# Design review: a nanobody against a bacterial DUF5615 protein

A phenylalanine on a strand, one residue from the end of the target sequence, lay beneath several side chains of the starting nanobody. The target was a bacterial DUF5615 domain-containing protein, possibly just one domain of it.

Target sequence: MKIYADENIERSIVEGLRRRRIEVISARELGYHGKSDEFHIKKASELKAVILTHDVDFIKMAQEAKANHCGIIFSHPKNVTIGQCIRDVELIVSILTDEDMQNHIEFL

Starting nanobody: QVQLQESGGGLVQPGGSLRLSCAASGSIFSILQAGWYRQPPGKQREWVATISRIGRAYYADSVKGRFAISRDNAKNTVYLQMNDLKPEDTAVYYCNAPRFGVNSWGQGTQVTVSS

Predicted structure:
């Protein structure tokens, strides 16, 4: 399972996931500053990656607009610490397949 | 393979309440996220509420404050408590979780809010 971290995901989350041997593509590292949520969904789909995001607007776009995607993991920053986010993503990667994630939103 | 069963729908007056149930077979359900969706007449299916594997609840803006999602992992069951029901809540309600309803939706349970 490949992760596409949007630009708002903390650098320490990206690094922590990589230390756990999870493949992470960082929108910040690719220079995708100021891109729309629609851009990120399309880019992640092209990369066959699950989106990791803090932005609730991804949930609205995916569910209300019915945009196809390879999966979204949503972490609300008020509810989930950096360390918990890393552990929860690691768990999801261990129990769900890429097929299970198709058009699926996992809330942390 | 897929064993999710919705129940608890019915006819209710505006302002009334209903409690929907989603029963699952298999112990893996207790470690999965679960959600409720609805399809209003003549409209596309829309997200209503989600409960995470650790029990944290999330809601669509249209139902926030009126609906409450919960789970009982001992019974492999997820509930949707619907309060202060309005005519626009009229829909077929579906539950879903990873590995149970991927690209396949069951019959659902009809909720009709009408005086």
């Amino acid at each position: 399972m490949k992760i596409y971290a949007d630009e708002n995901i903390e650098r320490s989350i990206v690094e922590g996931l990589r230390r756990r041997r999870i493949e992470v593509i960082s929108a910040r590292e690719l220079g995708y500053h100021g891109k729309s949520d629609e851009f990120h969904i399309k880019k992640a789909s092209e990369l066959k990656a699950v989106i990791l995001t803090h932005d609730v607007d991804f949930i609205k776009m995916a569910q209300e607009a019915k945009a196809n995607h390879c999966g979204i993991i949503f972490s609300h920053p008020k509810n989930v610490t950096i360390g918990q986010c890393i552990r929860d993503v690691e768990l999801i990667v261990s129990i769900l397949t890429d097929e299970d994630m198709q058009n699926h939103i996992e809330f942390l | 393979q897929v064993q999710l069963q919705e129940s608890g729908g019915g006819l209710v007056q505006p302002g009334g309440s209903l409690r929907l149930s989603c029963a699952a077979s298999g112990s893996i359900f207790s470690i999965l996220q679960a959600g409720w969706y609805r399809q209003p007449p003549g409209k596309q299916r829309e997200w209503v509420a989600t409960i995470s594997r650790i029990g944290r609840a999330y809601y669509a803006d249209s139902v926030k404050g009126r609906f409450a999602i919960s789970r009982d992992n001992a019974k492999n069951t997820v509930y949707l408590q619907m309060n202060d029901l309005k005519p626009e809540d009229t829909a077929v309600y579906y539950c879903n979780a990873p590995r149970f309803g991927v690209n396949s939706w069951g019959q659902g349970t009809q909720v009709t809010v009408s005086s």

The structures and effects on binding described here are computed estimates, plausible perhaps, but never measured. Numbering is sequential along each chain, not by an antibody scheme, and every substitution was in the binder.

## 1. Y58→A

The Y58→A variant's predicted affinity was far lower than that of the starting design. In CDR2, the tyrosine had rested against target F74 and F107 and hydrogen-bonded to the backbone of L108. With alanine, no reliable complex emerged, which suggested that a methyl group could not replace the ring on this aromatic patch.

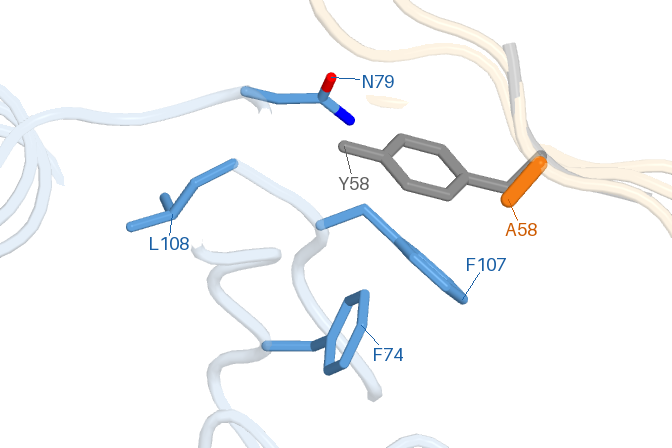
Y58→A laid onto the earlier pose, with the old side chain gray, the new one orange and target F74, N79, F107 and L108 blue. Dashes in these pictures mark polar contacts in a single prediction; a bond that most other predictions lack is treated as absent in the text.

## 2. T50→S

With T50→S, the binder was expected to bind less avidly. This CDR2 threonine had touched target F107, and the serine variant could not be placed with confidence. Serine keeps the hydroxyl but lacks the methyl group, so the loss probably reflected poorer nonpolar packing against the ring.

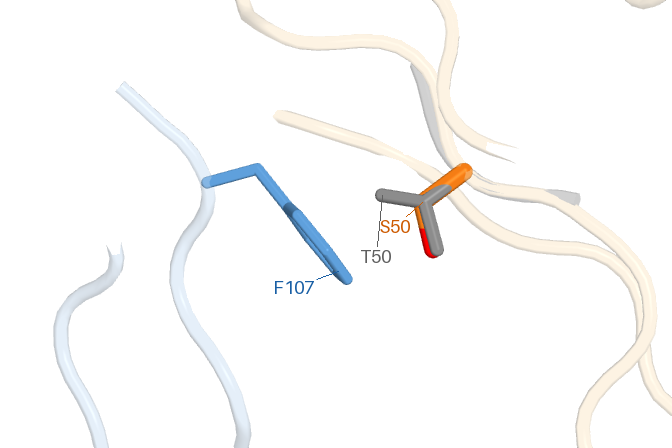
T50→S beside target F107.

## 3. P98→W

Under P98→W, modelled binding was better, and this variant became the best design so far. The CDR3 proline had lain against target L96 and H104. Tryptophan kept both contacts and added a hydrogen bond to H104, and its broad ring presumably covered the patch more fully.

Elsewhere, binder Y58 gained contact with target L108, while binder Q33, R45 and R53 lost contacts with target E106, K66 and L91, respectively.

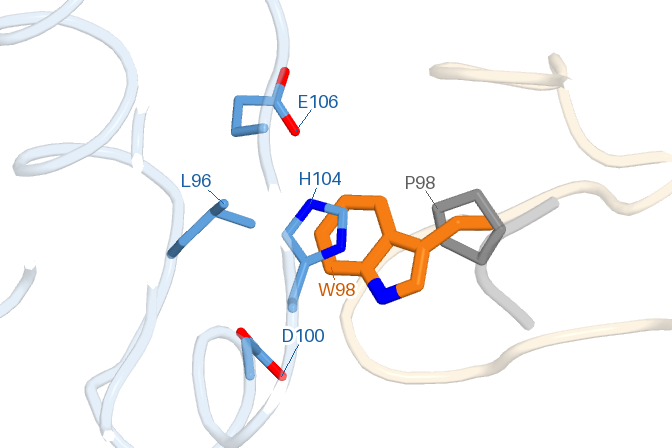
P98→W near target L96, D100, H104 and E106, with the old binder laid onto the new pose.

## 4. R56→N

R56→N was predicted to roughly preserve the affinity of the best design so far, and was not kept. At this CDR2 position, both residues touched target N79 and L108 and hydrogen-bonded to the L108 backbone. A neutral amide apparently served as well as the long, charged side chain at this stage.

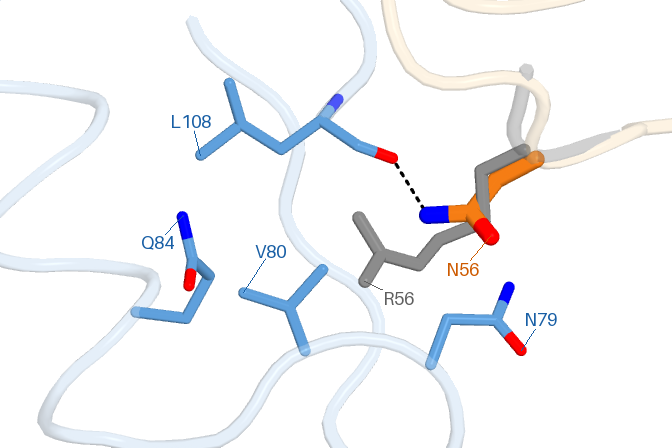
R56→N among target N79, V80, Q84 and L108.

## 5. Y58→L

The Y58→L variant's computed affinity was far lower than that of the best design so far. Tyrosine had contacted target F74, F107 and L108 and bonded to the L108 backbone, whereas leucine gave no dependable binding geometry. Hydrophobicity alone seemed insufficient at this position.

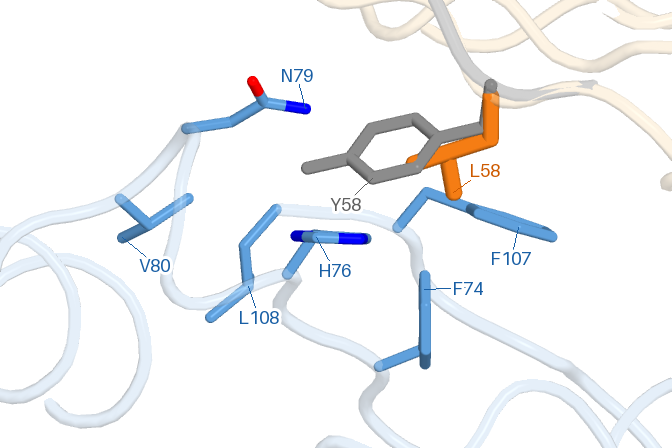
Y58→L laid onto the earlier pose, near target F74, H76, N79, V80, F107 and L108.

## 6. G101→Q

With G101→Q, the binder was expected to bind much as before, and glycine stayed. This CDR3 residue had only grazed target D100. Glutamine reached target E99 and D100 and hydrogen-bonded to the latter, while binder R53 gained a salt bridge to target E106. The new polar contacts may have done little more than replace interactions with water.

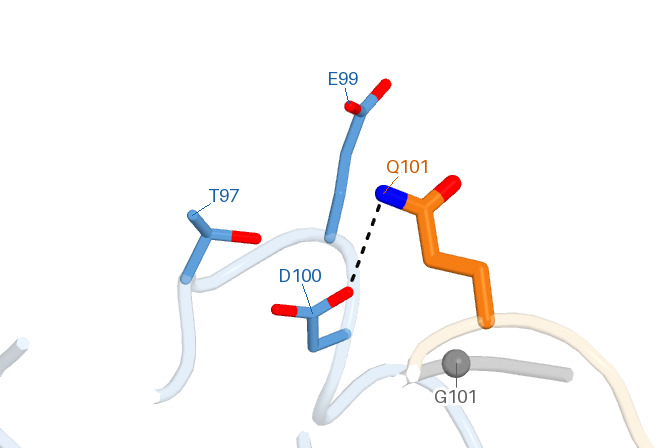
G101→Q beside target T97, E99 and D100.

## 7. Y58→V

Under Y58→V, predicted binding was worse. Valine still touched target F74 and F107 but lost both the packing and the hydrogen bond with L108, probably for lack of reach. A new salt bridge from binder R53 to target E106 did not compensate. The contacts did not explain why valine fared less badly than leucine.

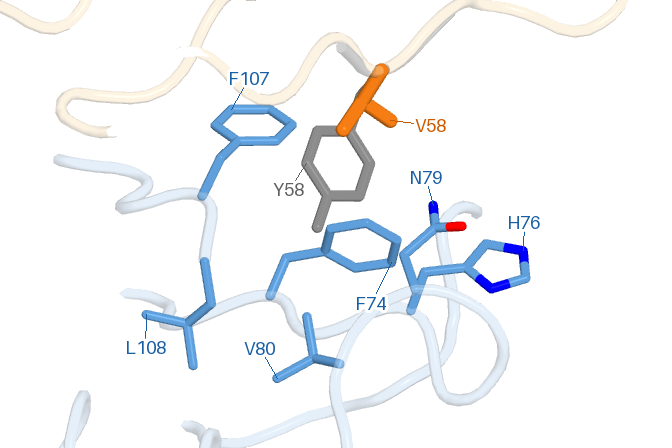
Y58→V near target F74, H76, N79, V80, F107 and L108.

## 8. S52→D

S52→D was predicted to reduce affinity sharply. The small CDR2 serine had sat against target F107, and with aspartate the binder's placement became uncertain. Extra bulk in a tight space, the cost of burying a charge beside an aromatic ring, or both could have been responsible.

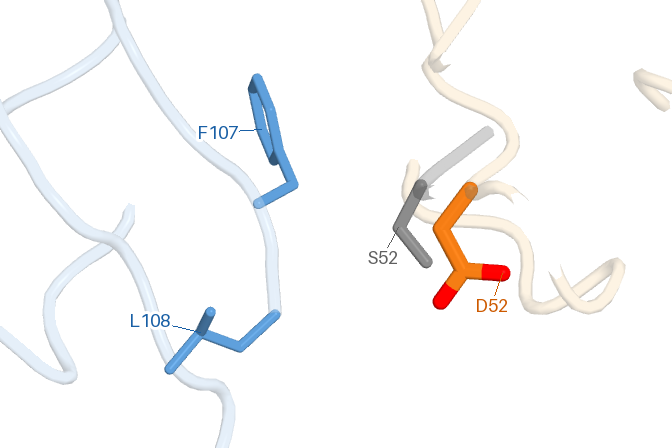
S52→D beside target F107 and L108.

## 9. I54→F

The I54→F variant's predicted affinity was far higher, making it the best design so far. Isoleucine at this CDR2 position had made no consistent contact. Phenylalanine reached target D88, L91 and I92 on a helix, as well as the terminal L108, so its longer, flat side chain probably buried a largely nonpolar surface.

Neighbouring residues may have contributed too. Binder S52 gained a hydrogen bond to the target L108 backbone, and binder R53 gained packing against target I92 and a salt bridge to E106.

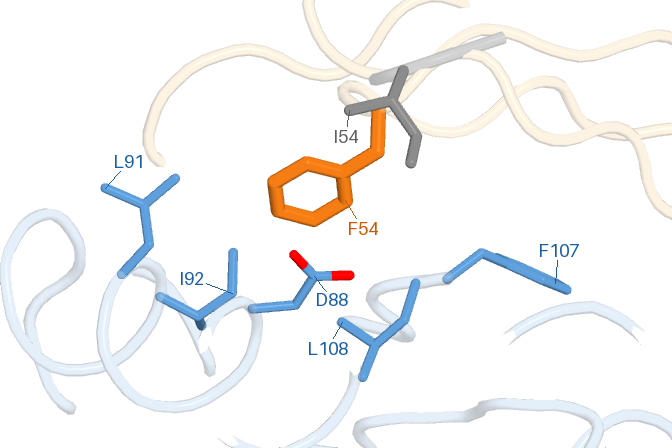
I54→F among target D88, L91, I92, F107 and L108.

## 10. Y58→F

With Y58→F, the binder was expected to bind about as avidly as before, and tyrosine was retained. Both rings contacted target F74, F107 and L108, and the tyrosine's hydrogen bond was already absent in this background. Binder W47 gained contact with target V56, while binder S52 lost its bond to the target L108 backbone. Taken with alanine, leucine and valine, this implied that the aromatic ring mattered more than its hydroxyl.

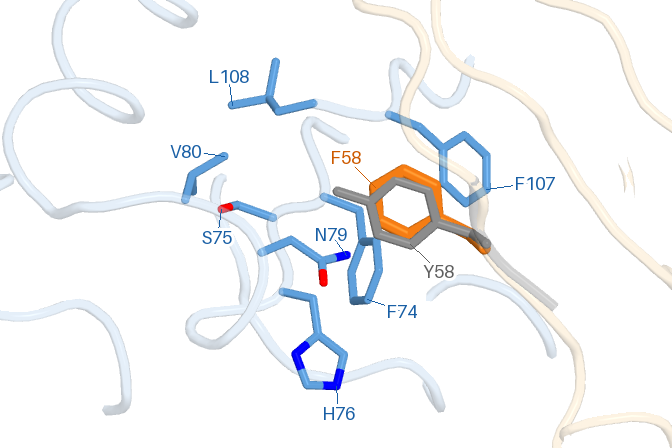
Y58→F near target F74, S75, H76, F107 and L108.

## 11. S52→W

Under S52→W, modelled binding was far worse. Serine had fitted against target F107 and L108 and bonded to the L108 backbone, but tryptophan yielded no trustworthy arrangement of the two proteins. Since a charged and an aromatic replacement had both fared badly, limited room was the simplest shared explanation.

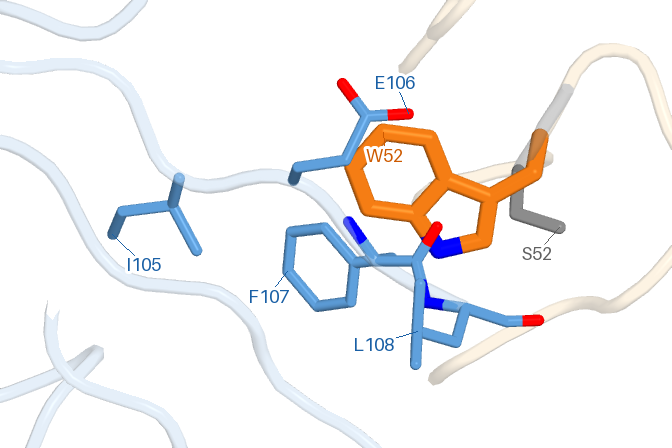
S52→W laid onto the earlier pose, beside target I105, E106, F107 and L108.

## 12. G101→R

G101→R was predicted to leave affinity about the same, and was not carried forward. Where glycine had merely brushed target D100, arginine touched E99 and D100 and formed a salt bridge with E99. Binder W47 gained contact with target V56, and binder F100 lost contact with target L96. That loss may have offset the gains, or the charge pair may have been too exposed to count for much.

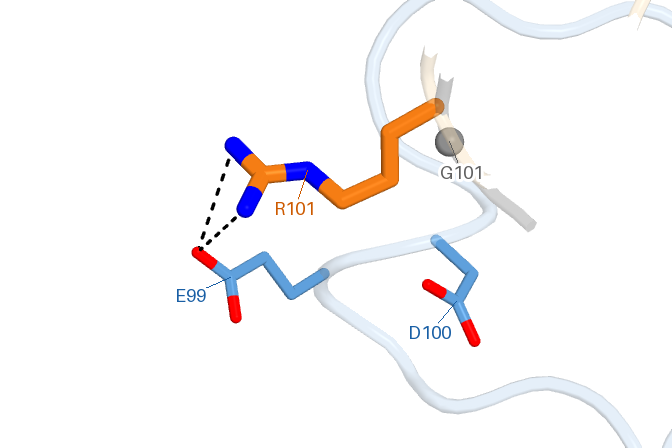
G101→R beside target E99 and D100.

## 13. F100→P

The F100→P variant's computed affinity was higher, and it became the best design so far. The CDR3 phenylalanine had contacted target L96, and proline touched both L96 and D100. Binder W47 and Y58 gained contacts with target V56 and S75, respectively, and the backbone of binder A57 bonded to target N79. Binder W98 lost contact with target D100.

Proline restricts the backbone, so it may have settled the loop in a shape that seated the wider interface better.

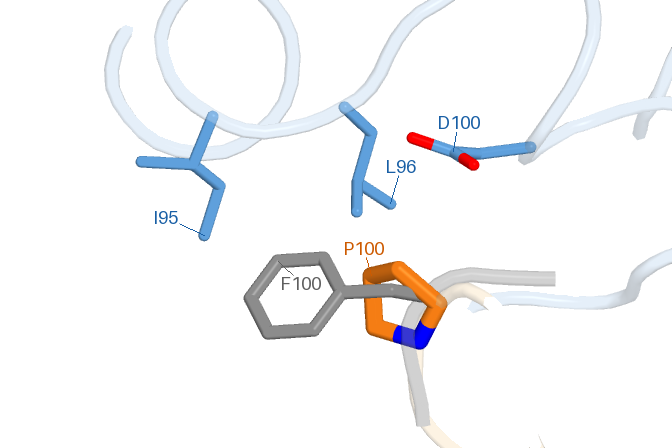
F100→P near target I95, L96 and D100.

## 14. W98→L

With W98→L, the binder was expected to bind less avidly. Tryptophan had spanned target L96 and H104, whereas leucine touched only H104, and binder Y58 also lost target S75. Tryptophan's earlier hydrogen bond was no longer present in this background, so the breadth of its ring was the likelier reason it outperformed both leucine and proline.

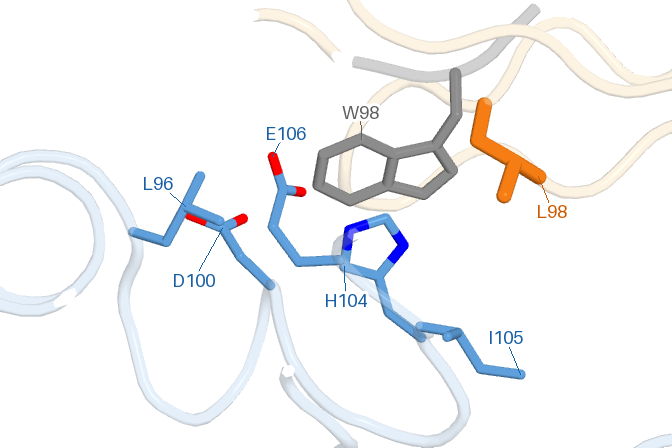
W98→L near target L96, D100, H104, I105 and E106.

## 15. G101→R alongside P100

Under G101→R, now next to proline, predicted binding was essentially unaffected, and glycine again stayed. Glycine had no persistent contact here, and arginine only skimmed target D100, without the earlier salt bridge. Binder A57 lost its bond to target N79, and binder Y58 lost target S75 and H76, which suggested that those peripheral contacts counted for little.

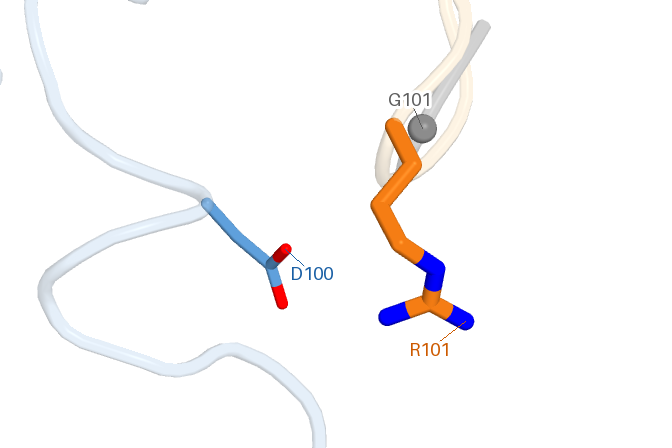
G101→R beside target D100.

## 16. I31→G

I31→G was predicted to roughly preserve affinity, and was not kept. Neither residue at this CDR1 position made lasting contact with the target, although binder W98 regained contact with target D100. The side chain apparently lay outside the binding surface.

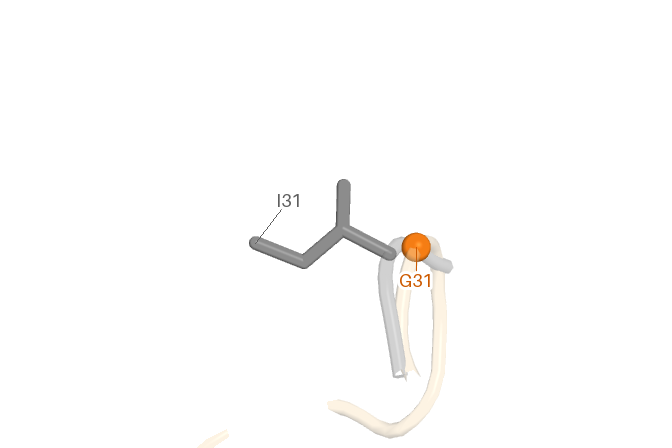
I31→G, with no target residue close enough to be drawn.

## The final design and what the target favored

The best design overall was variant 13, which carried P98→W, I54→F and F100→P. Its predicted binding was far better than that of the starting nanobody, and its interface was modelled with confidence.

Final sequence: QVQLQESGGGLVQPGGSLRLSCAASGSIFSILQAGWYRQPPGKQREWVATISRFGRAYYADSVKGRFAISRDNAKNTVYLQMNDLKPEDTAVYYCNAWRPGVNSWGQGTQVTVSS

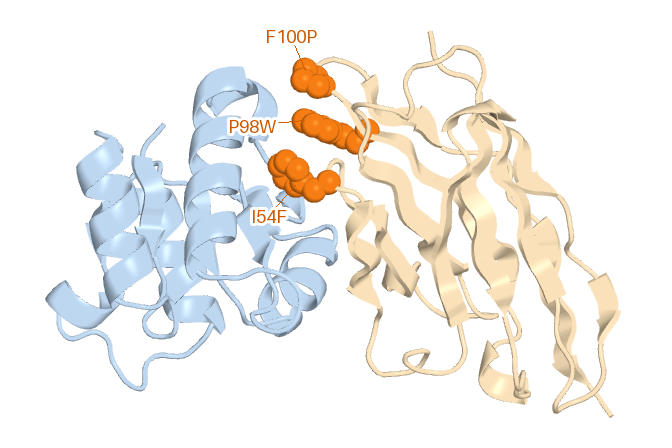
The final complex, with the target pale blue, the binder pale orange and the side chains that differ from the start as orange spheres.

The predictions favored a binder that enclosed target F107 and L108 and covered the nonpolar patches on either side. That meant aromatic rings at three binder positions: phenylalanine at 54 against the target helix around L91, tyrosine or phenylalanine at 58 against target F74 and F107, and tryptophan at 98 across target L96 and H104. Close to target F107, they favored the binder's small T50 and S52, and in CDR3 they preferred proline to phenylalanine at 100. Binder Q33 bonded to the backbone of target I105 and F107, and framework W47 lay against target V56, I59, Q63 and F107, but neither was varied.

The changes to avoid, by these predictions, were aliphatic residues at binder position 58, bulky or acidic ones at 52, serine at 50 and smaller side chains at 98. Asparagine at 56 and glycine at 31 were tolerated, while reaching from 101 toward the target's acidic E99 and D100 brought no predicted gain.